Side-chain changes in a minibinder against a Zooshikellaceae phage tail assembly chaperone

The surface this binder covered at the outset combined one face of a helix with the chaperone's C-terminal stretch. It offered a histidine, a tryptophan and several aliphatic side chains, followed by a tail that mixed acidic and hydrophobic residues. All structures and binding outcomes here were computed, and none was measured.

The target, a phage tail assembly chaperone: MKFKIINYHRNTGSLDIELENGFKINIGLDSLIDEDNPTEQALIKAISRSLPEDAYFNRNIPEAPVISTMLNKLYNPVVTEDHSEISTWDIIRGHRNNLLRATDWTQMHDNKLSEELRKAWSSYRQKLRDIPQTNNEPQEVTWPIPPDTEGLDI

The starting 66-residue minibinder: SNMPRYVLTFIARIGGKLLLIYVERPPGEERLRLNIVDLEERRKVSIDGITVEEAKEYVRILKSLQ

The two are predicted to dock like this:
């Protein structure tokens, strides 16, 4: 699985890591390494092996200043992505669910959207929800365009 | 940037492969990620850290190959 280190919290000795499926996790250095000043390769291997979900507390937090040089670099560990256990429709539903999750804020009472834009987001989200019901085959899916596209006209 | 997290999604058949293609702005990032999923082989390739202009060019090329 590909990953990206997106932040290094030196005060707590933890990393924010983004996975290619869109999930973010926080990993404590004390769950990854047990020595100071690990090499970049040692960190890559440790992260790749054990993308743990565990929150931790530790009074002896290791230091790894090399991580500051690793921020936002793409790492592609040698991992075979075997998706044979999930169907094509599971992939489509998974992406649809990600789009819905990323737009939940548009449905909150305290957002600052105009009534017109709020309606447009609701319509977009309904088209997303309907994808599995209105398409027989994955290749037939026409993905709705988000209403808020002013910054990127592709 | 005011760009949404998921900018664009489309399906394309390129070189006989059925692909789900999407561009995202990962949380906390200024730059974009292009994702290409082979829906039949169920494999994903990503290009991370691209600019808006690079993403536009990738999408233009991919759409032209259909």
């Amino acid at each position: 699985m590909k990953f990206k280190i997106i932040n290094y919290h030196r005060n707590t000795g933890s990393l924010d890591i983004e996975l290619e499926n869109g999930f973010k996790i926080n990993i404590g250095l004390d769950s990854l390494i047990d020595e100071d000043n690990p090499t970049e390769q040692a960190l890559i291997k440790a992260i790749s092996r054990s993308l743990p979900e565990d929150a931790y507390f530790n009074r002896n937090i290791p230091e790894a200043p090399v991580i500051s040089t690793m921020l936002n670099k793409l790492y592609n560990p040698v991992v075979t992505e075997d998706h044979s256990e999930i169907s094509t429709w599971d992939i489509i539903r998974g992406h649809r669910n990600n789009l819905l999750r990323a737009t939940d804020w548009t449905q909150m009472h305290d957002n600052k959207l105009s009534e017109e834009l709020r309606k447009a987001w609701s319509s977009y989200r309904q088209k997303l929800r309907d994808i599995p019901q209105t398409n027989n085959e994955p290749q037939e899916v026409t993905w709705p365009i988000p209403p808020d596209t002013e910054g990127l006209d592709i | 940037s005011n760009m949404p997290r998921y900018v664009l999604t489309f399906i394309a058949r390129i070189g006989g492969k059925l692909l789900l293609i999407y561009v995202e702005r990962p949380p906390g990032e200024e730059r974009l990620r292009l994702n290409i999923v082979d829906l039949e082989e169920r494999r994903k390739v990503s290009i991370d850290g691209i600019t808006v202009e690079e993403a536009k060019e990738y999408v233009r090329i991919l759409k032209s190959l259909q």

Each variant was made from, and compared with, the best design so far, called the template. Mutations were carried forward only when a variant became the new template.

1. Under Glu29Arg, the predicted affinity hardly moved. The binder's Glu29 sat in a loop with no lasting target contact, and arginine only grazed target Asn26 in a shifted pose. With so little contact, the charge reversal probably had little to act on, and the starting design remained the template.

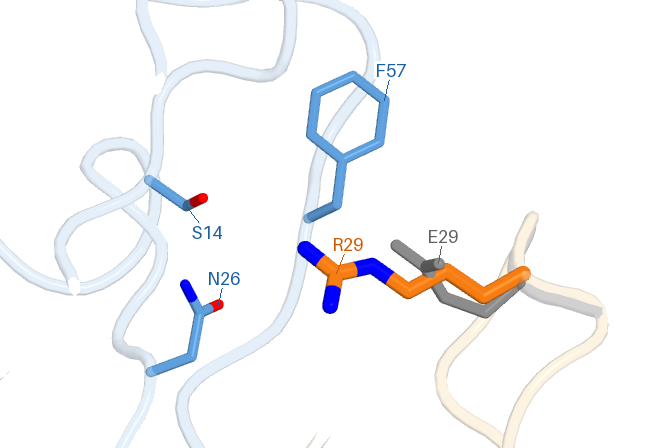
Glu29Arg near target Ser14, Asn26 and Phe57, with the old side chain gray, the new one orange and target residues blue. Here and below, any dashes link polar atoms that lie close in one sampled model; the discussion ignores those that don't recur across predictions.

2. The Thr9Met/Glu29Met variant lost a great deal of predicted affinity. Thr9, on the binder's first strand, had hydrogen-bonded to target His95 and packed against His95 and Trp143, whereas the variant could not be placed reliably. Methionine is longer and lacks the hydroxyl, making position 9 the likelier cause, although the two mutations were not separated.

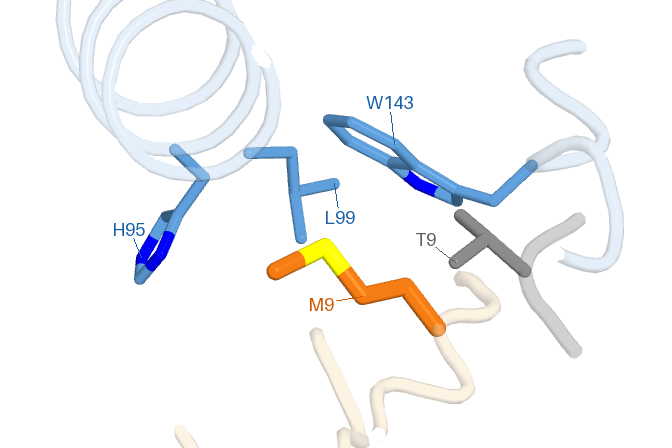
Thr9Met with target His95, Leu99 and Trp143.

3. With Tyr6Leu, the binder was predicted to bind about equally well. The first-strand tyrosine had lain against target His95, Asn98, Leu99 and Ala102, and leucine kept all but His95. As the pose shifted, binder Arg5 left target Ala102 for a salt bridge with Asp148, while binder Met3 and Val7 reached target Arg101 and Glu150, respectively. These gains may have offset the missing ring.

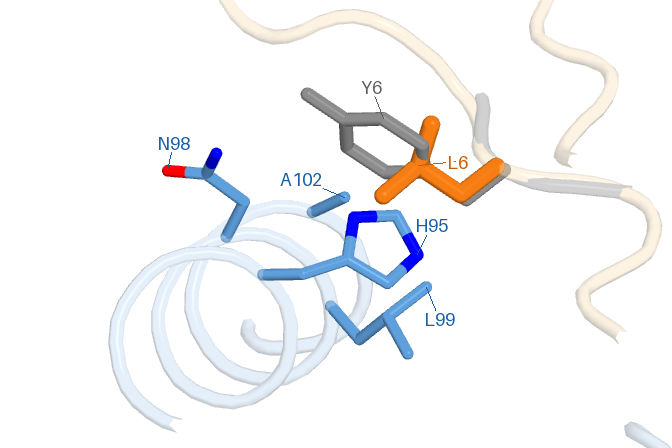
Tyr6Leu with target His95, Asn98, Leu99 and Ala102.

4. Under Tyr22Gln, the modelled affinity fell sharply. Tyr22, on the binder's second strand, had rested against target His95, and no convincing complex emerged with glutamine. A flexible amide was probably a poor substitute for a broad aromatic surface beside the histidine.

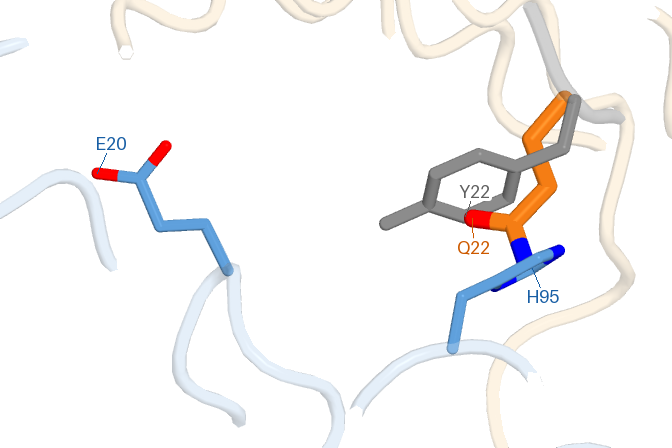
Tyr22Gln with target Glu20 and His95.

5. The Tyr6Arg variant lost predicted affinity. Tyrosine's packing along the target helix, from His95 to Ala102, gave way to an uncertain placement. Since leucine had been tolerated here, the trouble seemed to be a charged group on a largely nonpolar patch.

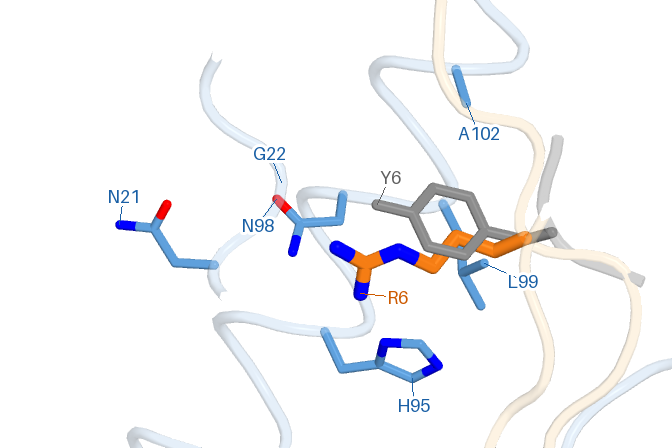
Tyr6Arg with target residues including His95, Asn98, Leu99 and Ala102.

6. With Leu20Ser, the binder was expected to bind far worse. Leu20 had projected from the binder's second strand onto target His95 and Trp143, and the serine variant had no dependable binding mode. Small, polar serine presumably left those rings poorly covered.

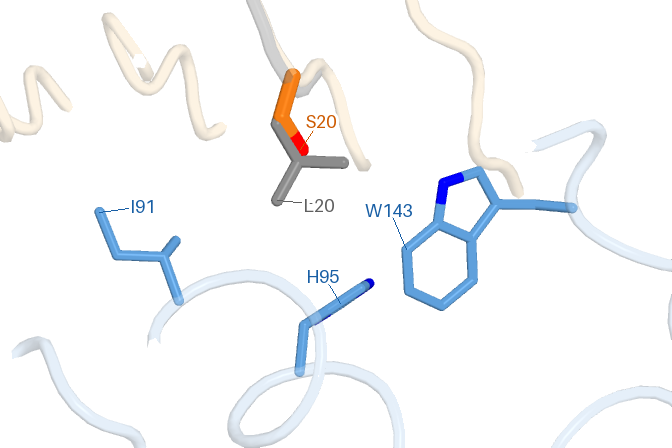
Leu20Ser with target Ile91, His95 and Trp143.

7. Under Leu39Asn, the computed affinity dropped steeply. This binder loop residue had packed against target Thr88, Ile91 and Ile92 and made a backbone hydrogen bond to Thr88. The variant's position on the target was unresolved. Asparagine could in principle keep a backbone bond, so the loss of hydrophobic contact with the isoleucines was the more plausible explanation.

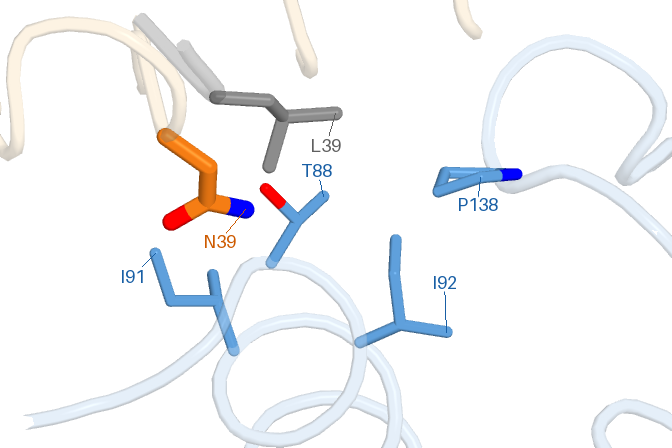
Leu39Asn with target Thr88, Ile91, Ile92 and Pro138.

8. The Thr9Lys variant lost much of its predicted affinity. No credible arrangement replaced threonine's hydrogen bond to target His95 and its packing against Trp143. This single mutation showed that position 9 was sensitive on its own. Together with the methionine variant, it suggested that long side chains fitted badly there.

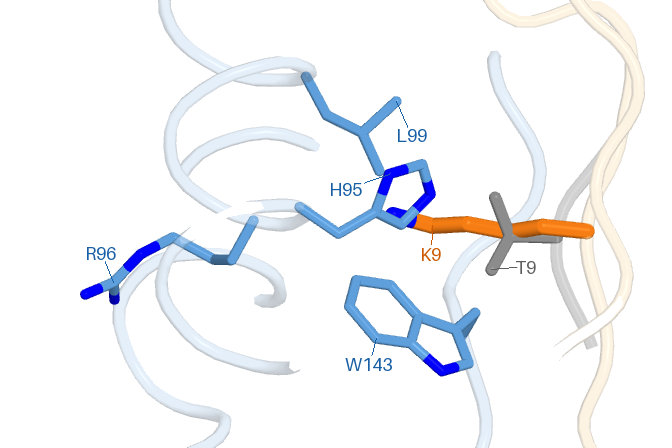
Thr9Lys with target His95, Arg96, Leu99 and Trp143.

9. With Arg5Gln, the binder was predicted to bind far better, and this variant became the template. The first-strand arginine had leaned on target Ala102, while glutamine only brushed Asp148 and Glu150 in the target's tail. In the altered pose, binder Met3 settled against target Arg101 and Ala102, and binder Val7 against target Glu150. Glutamine's own contacts hardly explained the gain, but removing the larger arginine may have let its neighbors seat better.

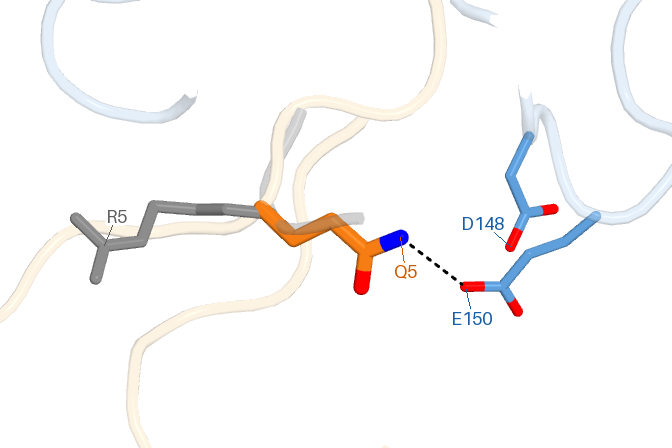
Arg5Gln with target Asp148 and Glu150.

10. Under Leu20Glu, the predicted affinity moved far downward. Leucine had covered target His95 and Trp143, and glutamate left the binder without a well-defined pose. Burying a carboxylate is costly, and this result, like that for serine, pointed to a need for hydrophobic bulk at position 20.

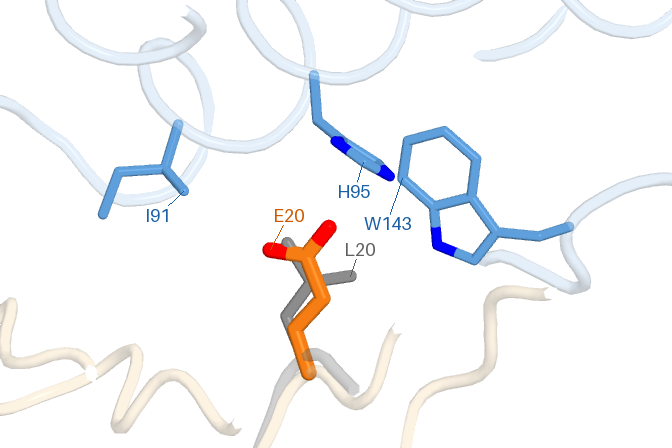
Leu20Glu with target Ile91, His95 and Trp143.

11. The Arg42Lys variant gained predicted affinity and became the template, retaining Gln5. On the binder's fourth strand, arginine had hydrogen-bonded to target Thr88 and the Ile86 backbone while touching Ser87. Lysine gave up those bonds and, with a change of pose, lay against target His83, Ser87 and Ile91. Its slimmer chain may have fitted this surface better while keeping the positive charge.

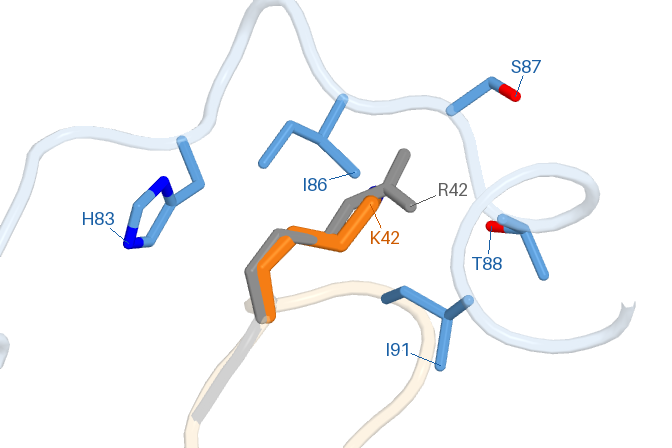
Arg42Lys with target His83, Ile86, Ser87, Thr88 and Ile91.

12. With Tyr6His, the binder was modelled as binding far worse. Histidine kept target Leu99 and reached Pro146, but lost His95, Asn98 and Ala102. The binder also shifted along the tail: its Leu8 traded target Asp153 for Ile154, and its Ala55 and Lys56 lost target Leu152 and Gly151, respectively. Unlike leucine, the polar imidazole was perhaps not hydrophobic enough to hold the helix face.

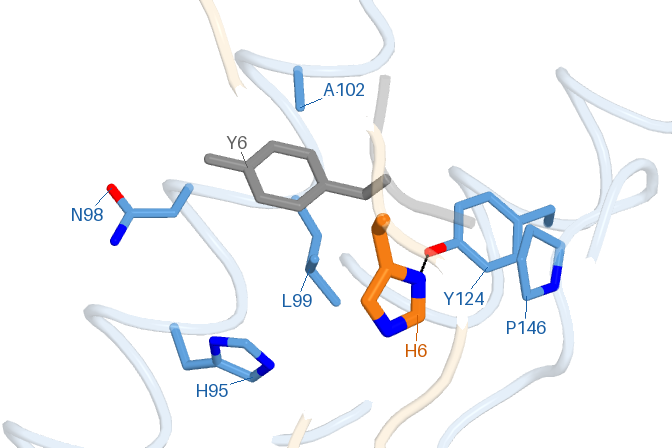
Tyr6His with target His95, Asn98, Leu99, Ala102, Tyr124 and Pro146.

13. Under Arg43Glu, the computed affinity stayed about level. The fourth-strand arginine had no stable target partner, whereas glutamate formed salt bridges with target Lys45 and Arg49. The repositioned binder gained a backbone-to-backbone hydrogen bond from its Lys44 to target Val78, but lost the bond from its Lys63 to the target's Ile154 backbone. These changes may have cancelled, and the mutation was not kept.

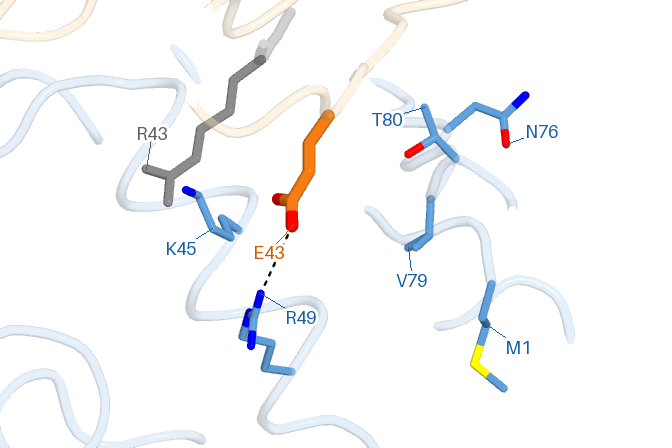
Arg43Glu with target residues including Lys45, Arg49, Val79 and Thr80.

14. The Asp48Pro/Ala55Gln variant suffered a large loss of predicted affinity. Binder Asp48, on the fourth strand, had made no persistent target contact, while Ala55, on the first helix, had touched target Leu152. No trustworthy complex remained. Proline could have distorted the strand, or glutamine could have crowded the leucine, and the pair left both possibilities open.

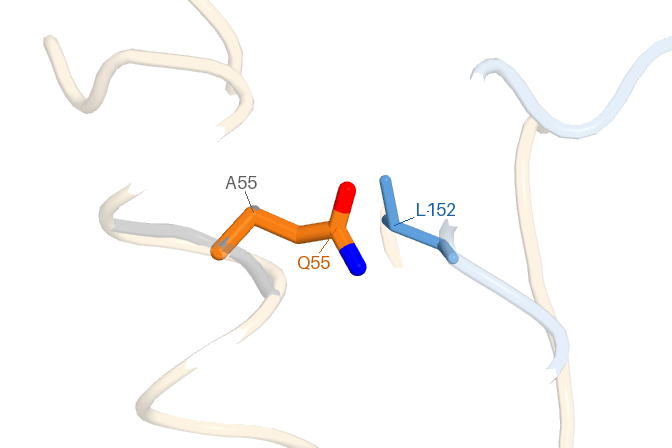
Ala55Gln with target Leu152.

15. With Ile47Arg, the binder was expected to bind about as well as the template, which stayed in place. The pose moved, but neither side chain at this fourth-strand position engaged the target consistently. That probably explained why such a large chemical change mattered so little.

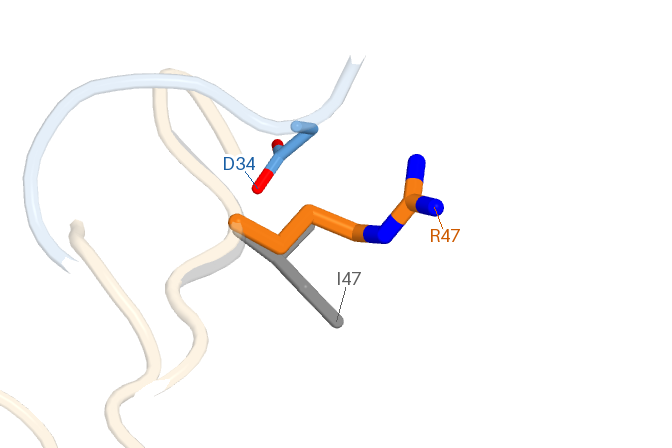
Ile47Arg with target Asp34.

16. Under Tyr6Thr/Ala55Met, the modelled affinity fell a long way. Of tyrosine's target partners, threonine retained only Leu99, and methionine touched target Ile154 where alanine had touched Leu152. In the new pose, binder Leu8 also moved from target Leu152 and Asp153 to Ile154, and binder Val7 lost target Glu150. Reduced helix coverage and disturbed tail packing could both have contributed.

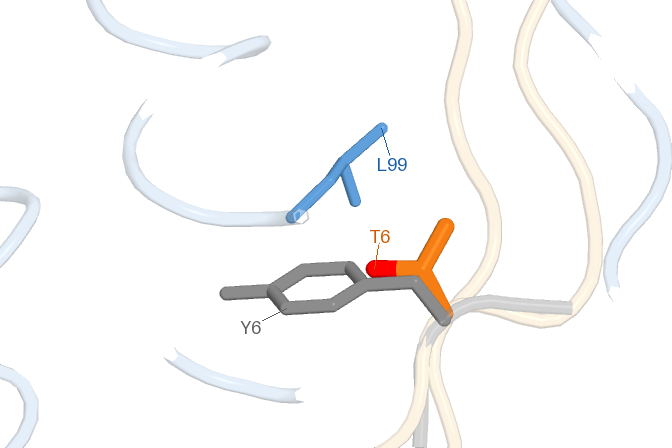
Tyr6Thr with target Leu99.

17. The Lys56Ser/Lys63Glu variant lost heavily in predicted affinity. From the binder's helix, Lys56 had packed against target Gly151 and Leu152, and Lys63 had hydrogen-bonded to the target's Ile154 backbone. The variant found no reliable seat. Shortening one side chain and reversing the other's charge plausibly made a poorer partner for the acidic tail, though neither effect was isolated.

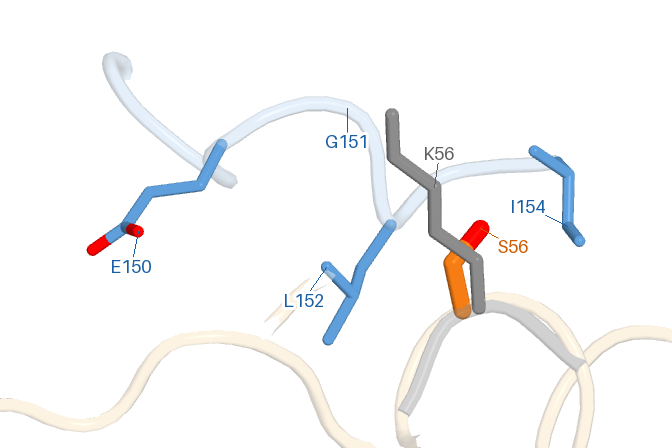
Lys56Ser with target Glu150, Gly151, Leu152 and Ile154.

18. With Tyr22Gln/Lys56Thr, the binder was predicted to bind much worse. The mutations replaced the ring against target His95 and the long chain against target Gly151 and Leu152, leaving the placement in doubt. Tyr22Gln alone had been very damaging in an earlier template, so this variant said little about position 56.

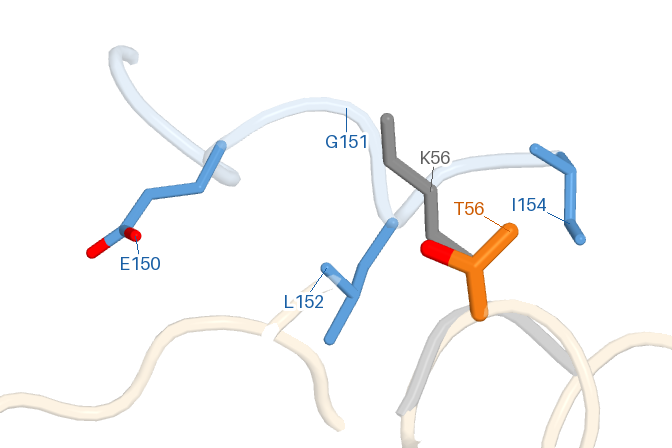
Lys56Thr with target Glu150, Gly151, Leu152 and Ile154.

19. Under Leu8Phe/Ile11Gln, the predicted affinity moved upward, and both first-strand mutations were kept. Phenylalanine preserved leucine's contacts with target Leu152 and Asp153 and added Thr149. Isoleucine had only skimmed the target around Pro138 and Trp143, whereas glutamine hydrogen-bonded to the Pro138 backbone and to Trp143, also packing against that ring. Binder Lys56 took over contact with target Ile154 from binder Val59 and Arg60 as the pose adjusted. Broader packing, the new hydrogen bonds or both could have accounted for the gain.

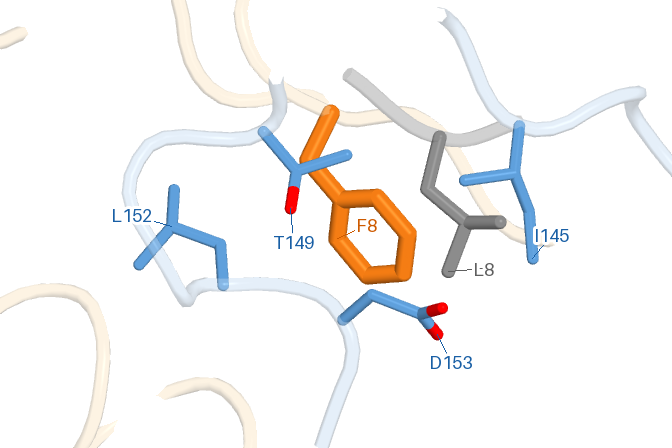
Leu8Phe with target Ile145, Thr149, Leu152 and Asp153.

The best design overall carried Arg5Gln/Leu8Phe/Ile11Gln/Arg42Lys. It was predicted to bind far better than the start, with a confidently modelled interface.

Its sequence: SNMPQYVFTFQARIGGKLLLIYVERPPGEERLRLNIVDLEEKRKVSIDGITVEEAKEYVRILKSLQ

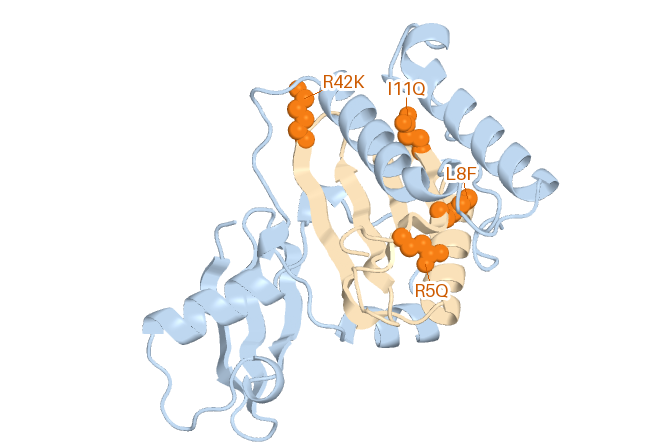
The whole final complex, with the target pale blue, the binder pale orange and side chains that differ from the start as orange spheres.

The predictions favored, above all, close coverage of target His95 and Trp143. On the binder, that meant a short hydrogen-bonding threonine at 9, a hydrophobic leucine at 20 and an aromatic tyrosine at 22. On either side, the target helix was best served by tyrosine or leucine at binder position 6, against Leu99 and Ala102, and leucine at 39, against Ile91 and Ile92.

Around that center, the models preferred glutamine over arginine at binder position 5, where it finally hydrogen-bonded to target Glu150, lysine over arginine at 42, and Phe8 with Gln11 as a pair. Binder Ala55, Lys56 and Lys63 held the target's tail and looked worth keeping, although they were changed only in double mutants. Single changes at 29, 43 and 47 made little predicted difference. The choices to avoid were long side chains at 9, small polar or acidic ones at 20, amides at 22 or 39, and arginine or histidine at 6.